Binder edits against a Flavobacteriia LPXTG cell wall anchor domain-containing protein

The target is an LPXTG cell wall anchor domain-containing protein from Flavobacteriia.

Target sequence: MTKFWKFFEYAYLVIAVVLFVDGFTRLNTEPQKAYLIIGFGVLAIFMYFFKKRMRKRFEERNTNQNQ

Starting minibinder sequence: SPLLKDIKITLEFQGVTATLFFNFIVAEGGPPSLTQKILHFQLKVNLSQVEFMLKEVKEMEKDEPDKELVEEIKGMLEYQSISLKFMINYIENN

A model of the two together, with the target as the first chain:
Amino acid sequence: MTKFWKFFEYAYLVIAVVLFVDGFTRLNTEPQKAYLIIGFGVLAIFMYFFKKRMRKRFEERNTNQNQ
Amino acid sequence: SPLLKDIKITLEFQGVTATLFFNFIVAEGGPPSLTQKILHFQLKVNLSQVEFMLKEVKEMEKDEPDKELVEEIKGMLEYQSISLKFMINYIENN
């Protein structure tokens, strides 16, 4: 029923990994931008957890209605 | 309703982060970096999820007793859909 939710959630994790890698590679050359990019990665991880919790609550509501 | 409260909090956080990502993309001059490309992709993912969420909330409205909260969330989703479309279009035409 909510297979597309899982794809969207995993997209946030992939994005966070890319942002962390890019941010860490810039730490020695562009430290101010690197900190900002790493911060964006942290925000993406929080988005992942928020959307995961929201999806679980949706699935619980739909299951109860189908009884 | 815990679900509606979770949706509202998630949308508030998503709105703030989308604005921050957009501002970073626009403020970085020069050739597109890997970060700009991935944040642009994130905005597209956000738009798809917002459109899907609007359909789900409209279905929930039928049995939800708190009509005011449902209308508020629908307004937030509609606003974010329009805002994300503008941001994405601006990035792609700039």

All structures and binding outcomes described here come from computation rather than measurement.

The first mutant carries Leu3→Phe/Phe21→Leu/Asn46→Trp, and its predicted binding is weaker, so the starting design remains the incumbent, the best design so far. In that design's first helix, Leu3 rests against target Arg57, Phe58 and Arg61, and Phe21 meets target Phe40. In its second helix, Asn46 hydrogen-bonds to target Tyr12. The mutant cannot be placed reliably on the target, so its contacts are unknown. Added bulk at 3 or 46 may disturb the fit, but no edit can be singled out.

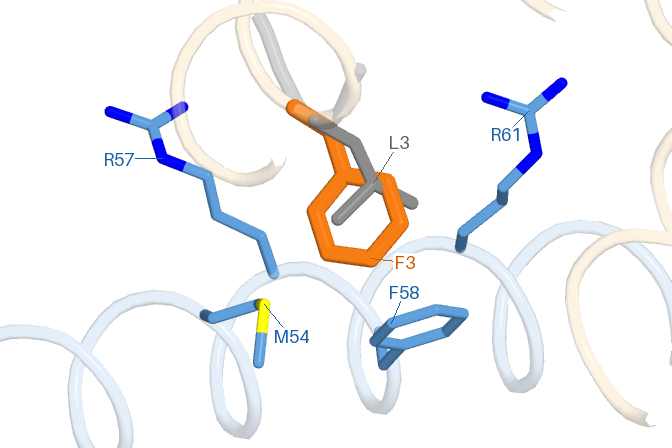
Leu3→Phe overlaid on the starting pose near target Met54, Arg57, Phe58 and Arg61, with the old side chain gray, the new one orange and target residues blue. Here and below, any dashes link polar atoms that lie close in one sampled model; the text goes by what most predictions agree on, which may be fewer bonds.

Thr35→Ile/Gln42→Phe, both in the second helix, leaves predicted binding about the same. Ile35 gives up threonine's hydrogen bond to target Asp22 and instead lies against target Leu19 and Asp22, still touching Ile37. Phe42 keeps glutamine's contacts with target Tyr12 and Ile15 and extends to Met47. The extra nonpolar contact may only repay the lost hydrogen bond. Neither edit is kept.

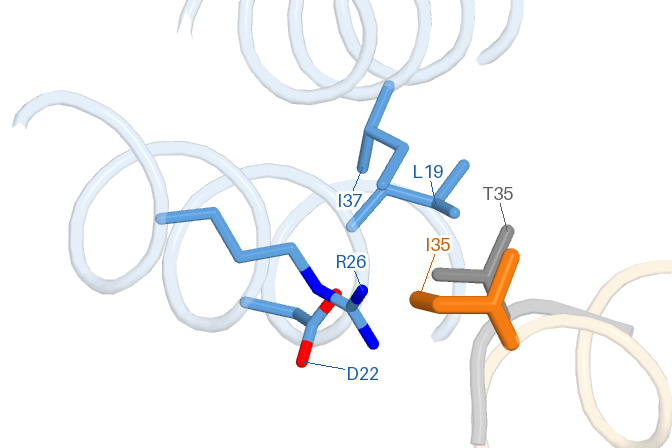
Thr35→Ile beside target Leu19, Asp22, Arg26 and Ile37.

With Thr35→Ala/Gln49→Ser, predicted binding is stronger, and this mutant becomes the incumbent. Both edits shorten second-helix side chains. Ala35 still touches target Ile37, and the hydrogen bond to target Asp22 now comes from the backbone. Ser49 retains the contact with target Phe8 and the hydrogen bond to Lys51, but loses the bond to Tyr12. Elsewhere, binder Ile9, Phe21 and Leu34 gain contacts with target Phe50, Leu43 and Asp22, respectively. Smaller side chains may let the helices settle more closely, though the two edits cannot be separated.

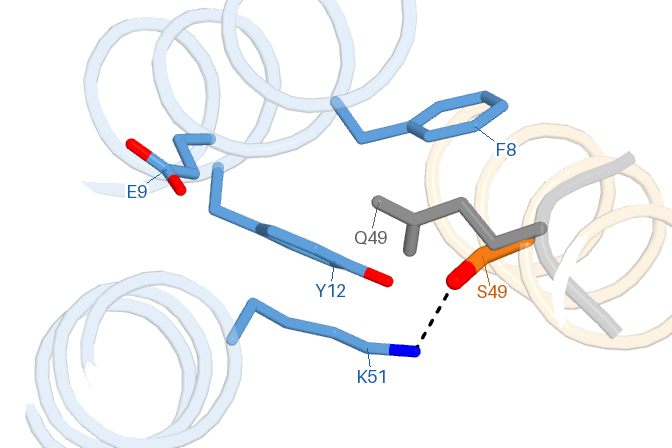
Gln49→Ser among target Phe8, Glu9, Tyr12 and Lys51.

Phe21→Gly/Ile38→Thr gives stronger predicted binding, and both edits are carried forward. In the first helix, Phe21 covers target Phe40 and Leu43, whereas glycine only grazes Phe40, which binder Leu20 now contacts. In the second, Thr38 meets the same target residues as isoleucine: Ile15, Val18 and Leu19. Binder Glu64 loses its salt bridge to target Arg61. These contacts do not readily explain the gain.

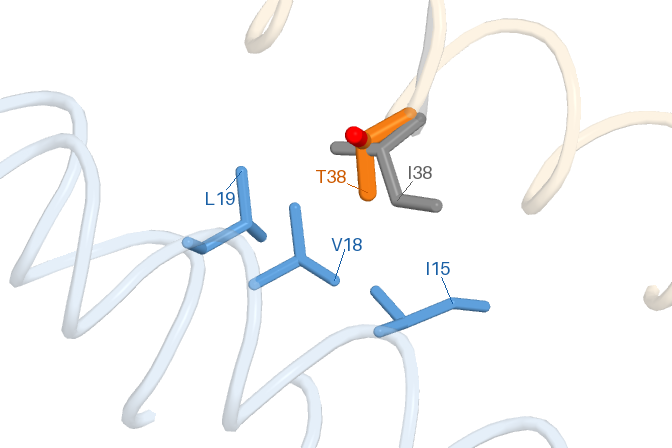
Ile38→Thr facing target Ile15, Val18 and Leu19.

The mutant Phe13→Leu/Ser48→Leu is predicted to bind about as well as the incumbent, which stays. Phe13, midway along the first helix, sits in a hydrophobic patch formed by target Leu43, Phe46, Met47 and Phe50. Leucine loses Leu43 but reaches the rest, suggesting that an aromatic ring is not essential here. On the second helix, Leu48 touches target Phe8 just as serine does.

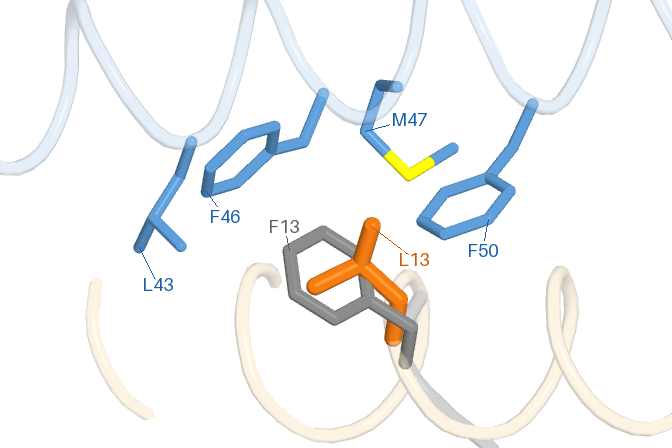
Phe13→Leu with target Leu43, Phe46, Met47 and Phe50.

Phe41→Tyr/Glu56→Ala makes little difference to predicted binding and is set aside. Both sites lie on the second helix. Phe41 leans on target Ile15, while tyrosine finds no lasting partner, and Ala56 preserves glutamate's contact with target Phe58. Binder Met60 and Asp63 gain a backbone hydrogen bond and a salt bridge, respectively, to target Arg61. Either these compensate, or the contact at 41 is worth little.

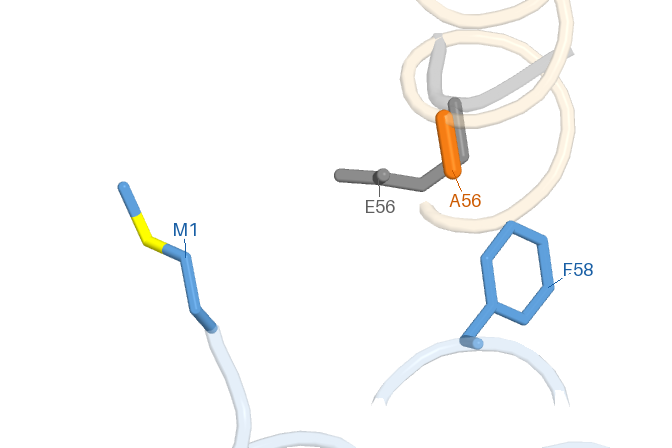
Glu56→Ala near target Met1 and Phe58.

For Phe13→Arg/Gln42→His, predicted binding is weaker, and the incumbent holds. Arg13 touches only target Phe50, abandoning Leu43, Phe46 and Met47, while His42 keeps glutamine's contacts with target Tyr12 and Ile15. Position 13 is the likelier cause, since a charged group is costly to bury against a nonpolar surface, but histidine may contribute.

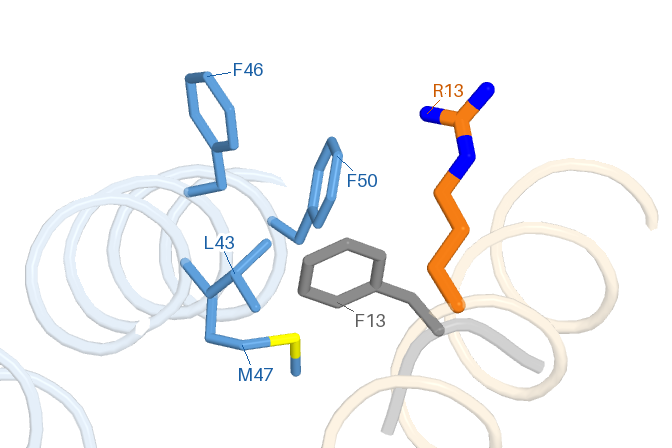
Phe13→Arg with target Leu43, Phe46, Met47 and Phe50.

Leu34→Ile/Phe41→Ala leaves predicted binding essentially unchanged, and neither edit is retained. Near the start of the second helix, Ile34 stays against target Asp22 but loses leucine's contact with Val18. Ala41 no longer reaches target Ile15, and binder Glu64 regains its salt bridge to target Arg61. Tolerance for removing the whole ring supports the idea that position 41 is peripheral.

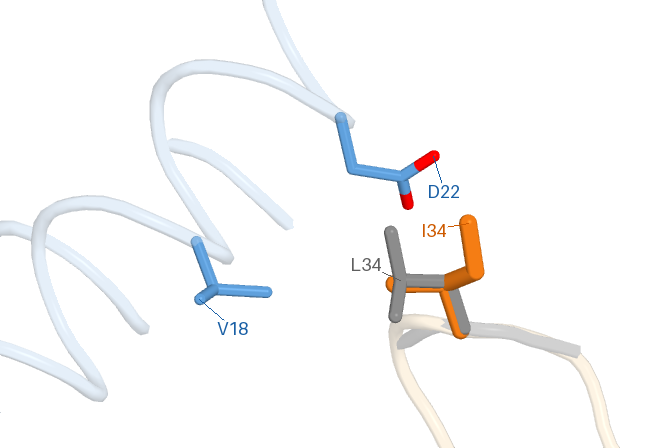
Leu34→Ile next to target Val18 and Asp22.

Phe13→Gln/Glu28→Gln/Ala35→Ile results in weaker predicted binding and is dropped. Gln13 holds on to target Met47 and Phe50 but loses Leu43 and Phe46. In the loop between the helices, Gln28 replaces a salt bridge to target Lys33 with a hydrogen bond. Ile35 adds contacts with target Asp22 and Arg26, as binder Leu34 loses its own with Asp22. Any of these could matter, but this and the arginine mutant together suggest that position 13 needs to be nonpolar.

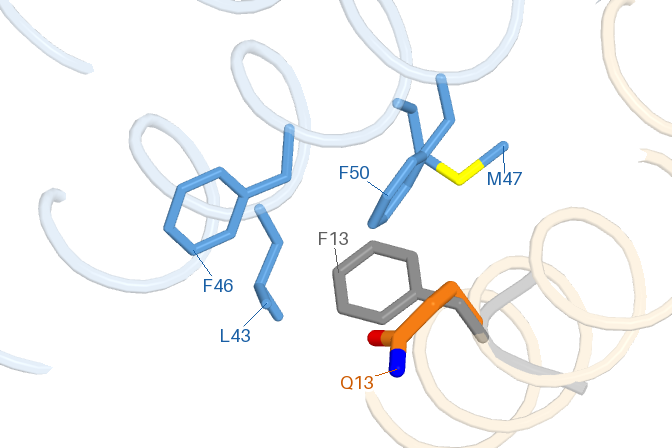
Phe13→Gln with target Leu43, Phe46, Met47 and Phe50.

With Asp6→Glu/Leu39→Ile/Gln42→Phe, predicted binding stays level, so the incumbent is unchanged. Asp6, early in the first helix, forms salt bridges with target Arg53 and Arg57; glutamate pairs only with Arg53. In the second helix, Ile39 preserves leucine's contacts with target Leu19 and Phe40. Phe42 adds target Phe40 and Met47, but binder Leu20 and Phe24 lose touch with that same Phe40. The large ring seems to redistribute packing without a net benefit.

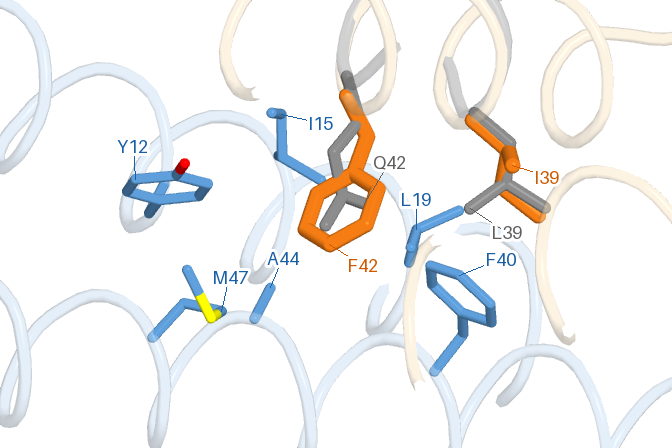
Gln42→Phe and Leu39→Ile among target Tyr12, Ile15, Leu19, Phe40, Ala44 and Met47.

The second-helix pair Val45→Ile/Ser49→Asp has no clear effect on predicted binding and is not adopted. Ile45 adds target Phe7 and Phe8 to valine's contacts with Ala11 and Tyr12. Asp49 forms a salt bridge with target Lys51, where serine offers a hydrogen bond, and also bonds to target Tyr12. However, binder Gln14 loses its hydrogen bond to Lys51, and binder Gln42 its contact with Tyr12. The new interactions may simply displace old ones with the same target partners.

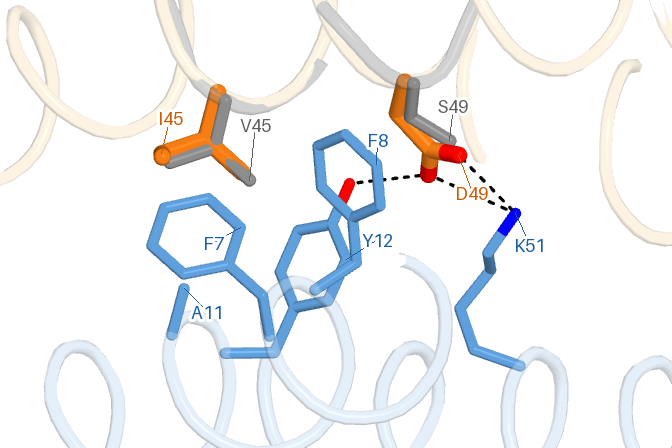
Val45→Ile and Ser49→Asp beside target Phe7, Phe8, Ala11, Tyr12 and Lys51.

After Ile7→Met/Ser33→Thr, predicted binding is much as before, and the incumbent stays. The flexible Met7 in the first helix settles against target Met54, which isoleucine only brushes in the incumbent. Loop position 33 hardly reaches target Arg26 as either serine or threonine. Binder Asp63 gains a hydrogen bond to target Gln65, but the added contacts bring no evident advantage.

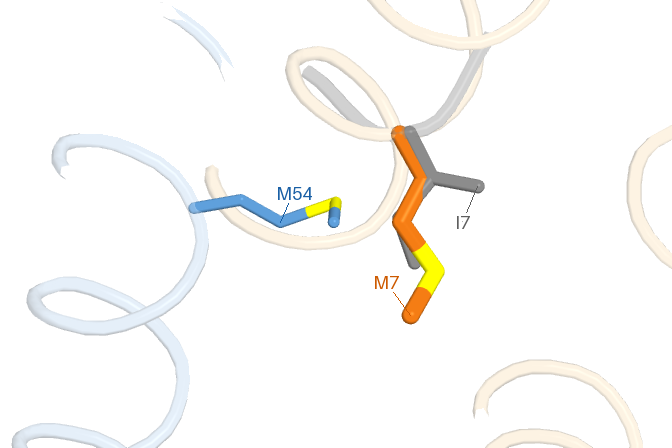
Ile7→Met alongside target Met54.

Gly21→Ile/Gln42→Glu/Met53→Leu makes predicted binding stronger and gives a new incumbent. Ile21 restores side-chain packing against target Phe40, and replacing glycine may also steady the first helix. On the second helix, Leu53 keeps methionine's contacts with target Trp5 and Met54 and adds Phe58, a suitably nonpolar setting for leucine. Glu42 touches target Tyr12 and Ile15 as glutamine does. It forms no salt bridge, although its charge might suit a target that is positive overall. The gain belongs to the edits as a set.

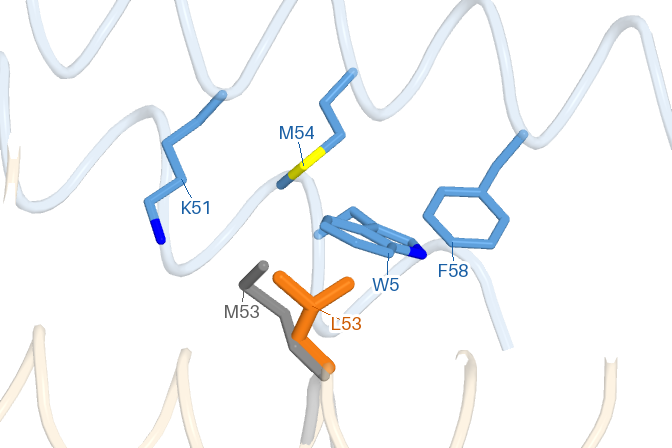
Met53→Leu among target Trp5, Lys51, Met54 and Phe58.

The first-helix mutant Leu3→Phe/Thr17→Ile shows weaker predicted binding and is discarded. Phe3 touches target Arg57 and Phe58, as leucine does, and Ile17 adds target Met47 to threonine's contact with Leu43. The losses are nearby: binder Pro2, Asp6 and Ile9 no longer pack against target Arg57, Arg53 and Phe50, respectively. One interpretation is that the larger ring at 3 nudges this end of the helix away, though Ile17 could share the responsibility.

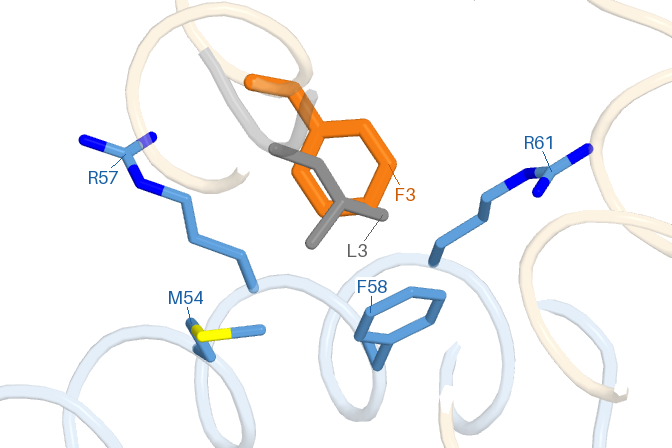
Leu3→Phe near target Met54, Arg57, Phe58 and Arg61.

Ile9→Glu/Thr38→Ile roughly matches the incumbent in predicted binding and does not replace it. Glu9, in the first helix, trades a nonpolar contact with target Phe50 for a salt bridge to target Arg53. Ile38 returns to the starting residue and still meets target Ile15, Val18 and Leu19. Unless the edits cancel, either branched side chain serves at 38, which cautions against crediting threonine for the earlier gain.

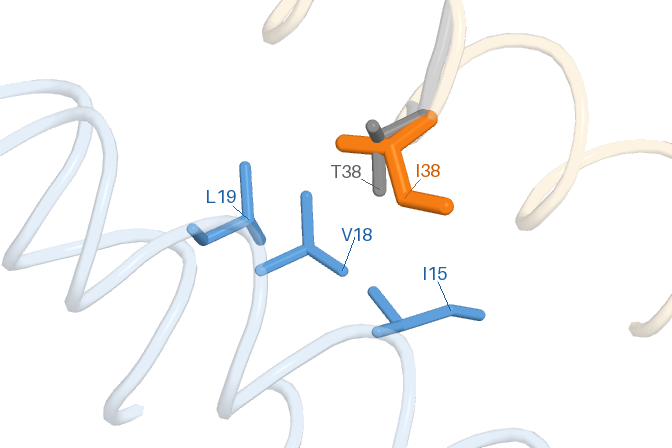
Thr38→Ile facing target Ile15, Val18 and Leu19.

With Leu3→Phe/Glu42→Lys, predicted binding is far weaker, and the incumbent stands. Phe3 again keeps target Arg57 and Phe58, while Lys42 keeps target Tyr12 and Ile15 and adds Ala44. Binder Ile7 and Leu53 both lose target Phe58, and binder Ile9 loses target Phe50. Crowding by Phe3 again fits the pattern. Lysine may deepen the loss by placing an unpaired positive charge among largely nonpolar residues, but neither edit is tested alone.

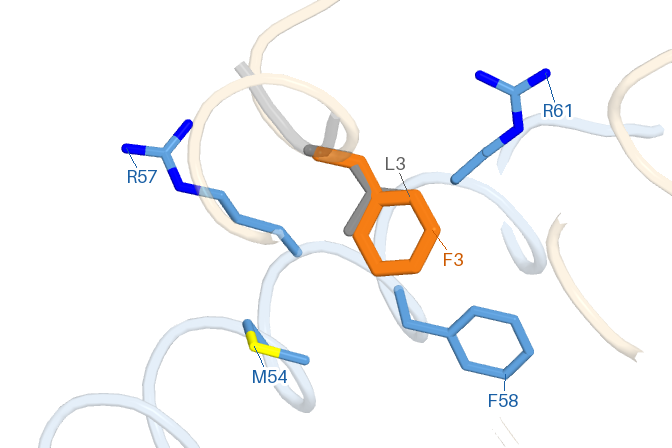
Leu3→Phe shown with target Met54, Arg57, Phe58 and Arg61.

Glu28→Lys/Phe41→Ile produces no appreciable shift in predicted binding and is left behind. Lys28 turns the loop's salt bridge with target Lys33 into a close approach of like charges, and Ile41 lacks phenylalanine's steady contact with target Ile15. Both changes look unfavorable, yet they are tolerated. Water may screen the charges at the loop, and position 41 again appears to matter little.

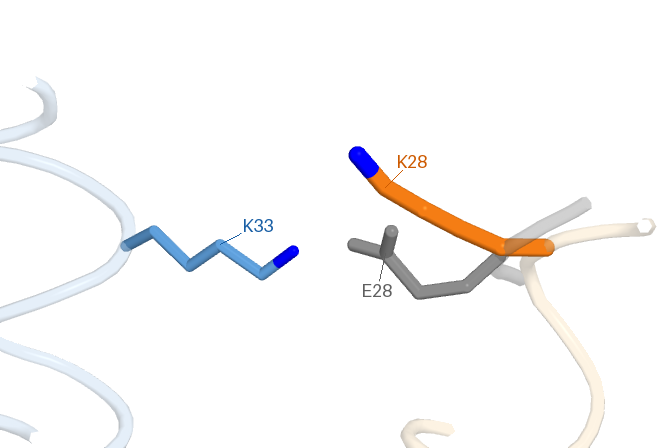
Glu28→Lys beside target Lys33.

Asp6→Gln/Phe52→Ile yields stronger predicted binding, and the mutant takes over as incumbent. Gln6 gives up the salt bridges to target Arg53 and Arg57 but still lies along those side chains and now reaches target Met54. In the second helix, Ile52 contacts target Phe4, Trp5 and Phe8, as phenylalanine does. Packing may matter more than charge at 6, or the smaller residue at 52 may fit the aromatic cluster better; the contacts do not decide between these readings.

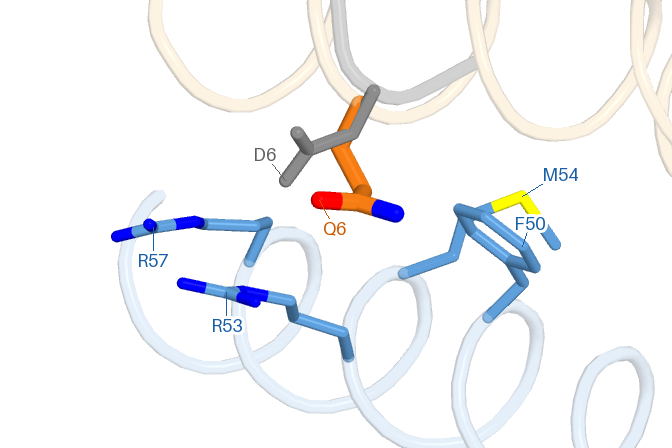
Asp6→Gln with target Phe50, Arg53, Met54 and Arg57.

This last incumbent is the best design overall, with far stronger predicted binding than the start and a confidently modelled interface. Relative to the start, it carries Asp6→Gln/Phe21→Ile/Thr35→Ala/Ile38→Thr/Gln42→Glu/Gln49→Ser/Phe52→Ile/Met53→Leu.

Final sequence: SPLLKQIKITLEFQGVTATLIFNFIVAEGGPPSLAQKTLHFELKVNLSSVEILLKEVKEMEKDEPDKELVEEIKGMLEYQSISLKFMINYIENN

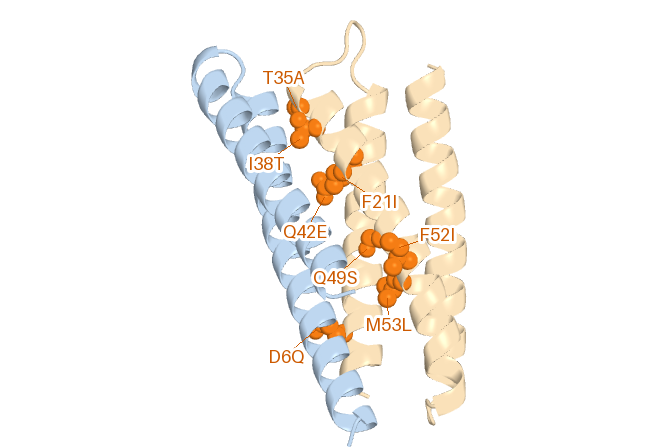
The whole final complex, with the target pale blue, the binder pale orange and side chains that differ from the start as orange spheres.

Against this target, the predictions favor two helices presenting a mostly nonpolar face without excess bulk. On the first helix, they favor a hydrophobic residue at 13, phenylalanine or leucine, for the patch around target Phe46, Met47 and Phe50. They also favor Leu3 against target Arg57 and Phe58, with binder Gln6 and Ile7 reaching target Met54. Binder Leu20, Ile21 and Phe24 share target Phe40, so position 21 does not need a ring.

On the second helix, the favored combination has small residues at 35 and 49, threonine or isoleucine at 38, glutamate at 42, and aliphatic side chains at 52 and 53 around target Trp5. Most of these preferences rest on edits made together. Hydrogen bonds from binder Gln14 and Ser49 to target Lys51, and from binder Asn46 to target Tyr12, accompany the packing, while positions 28, 41 and 48 appear permissive.

The predictions argue against polar or charged residues at 13, phenylalanine at 3 and probably lysine at 42. They also give little reward for an added contact or salt bridge when a neighboring binder residue loses its hold in exchange.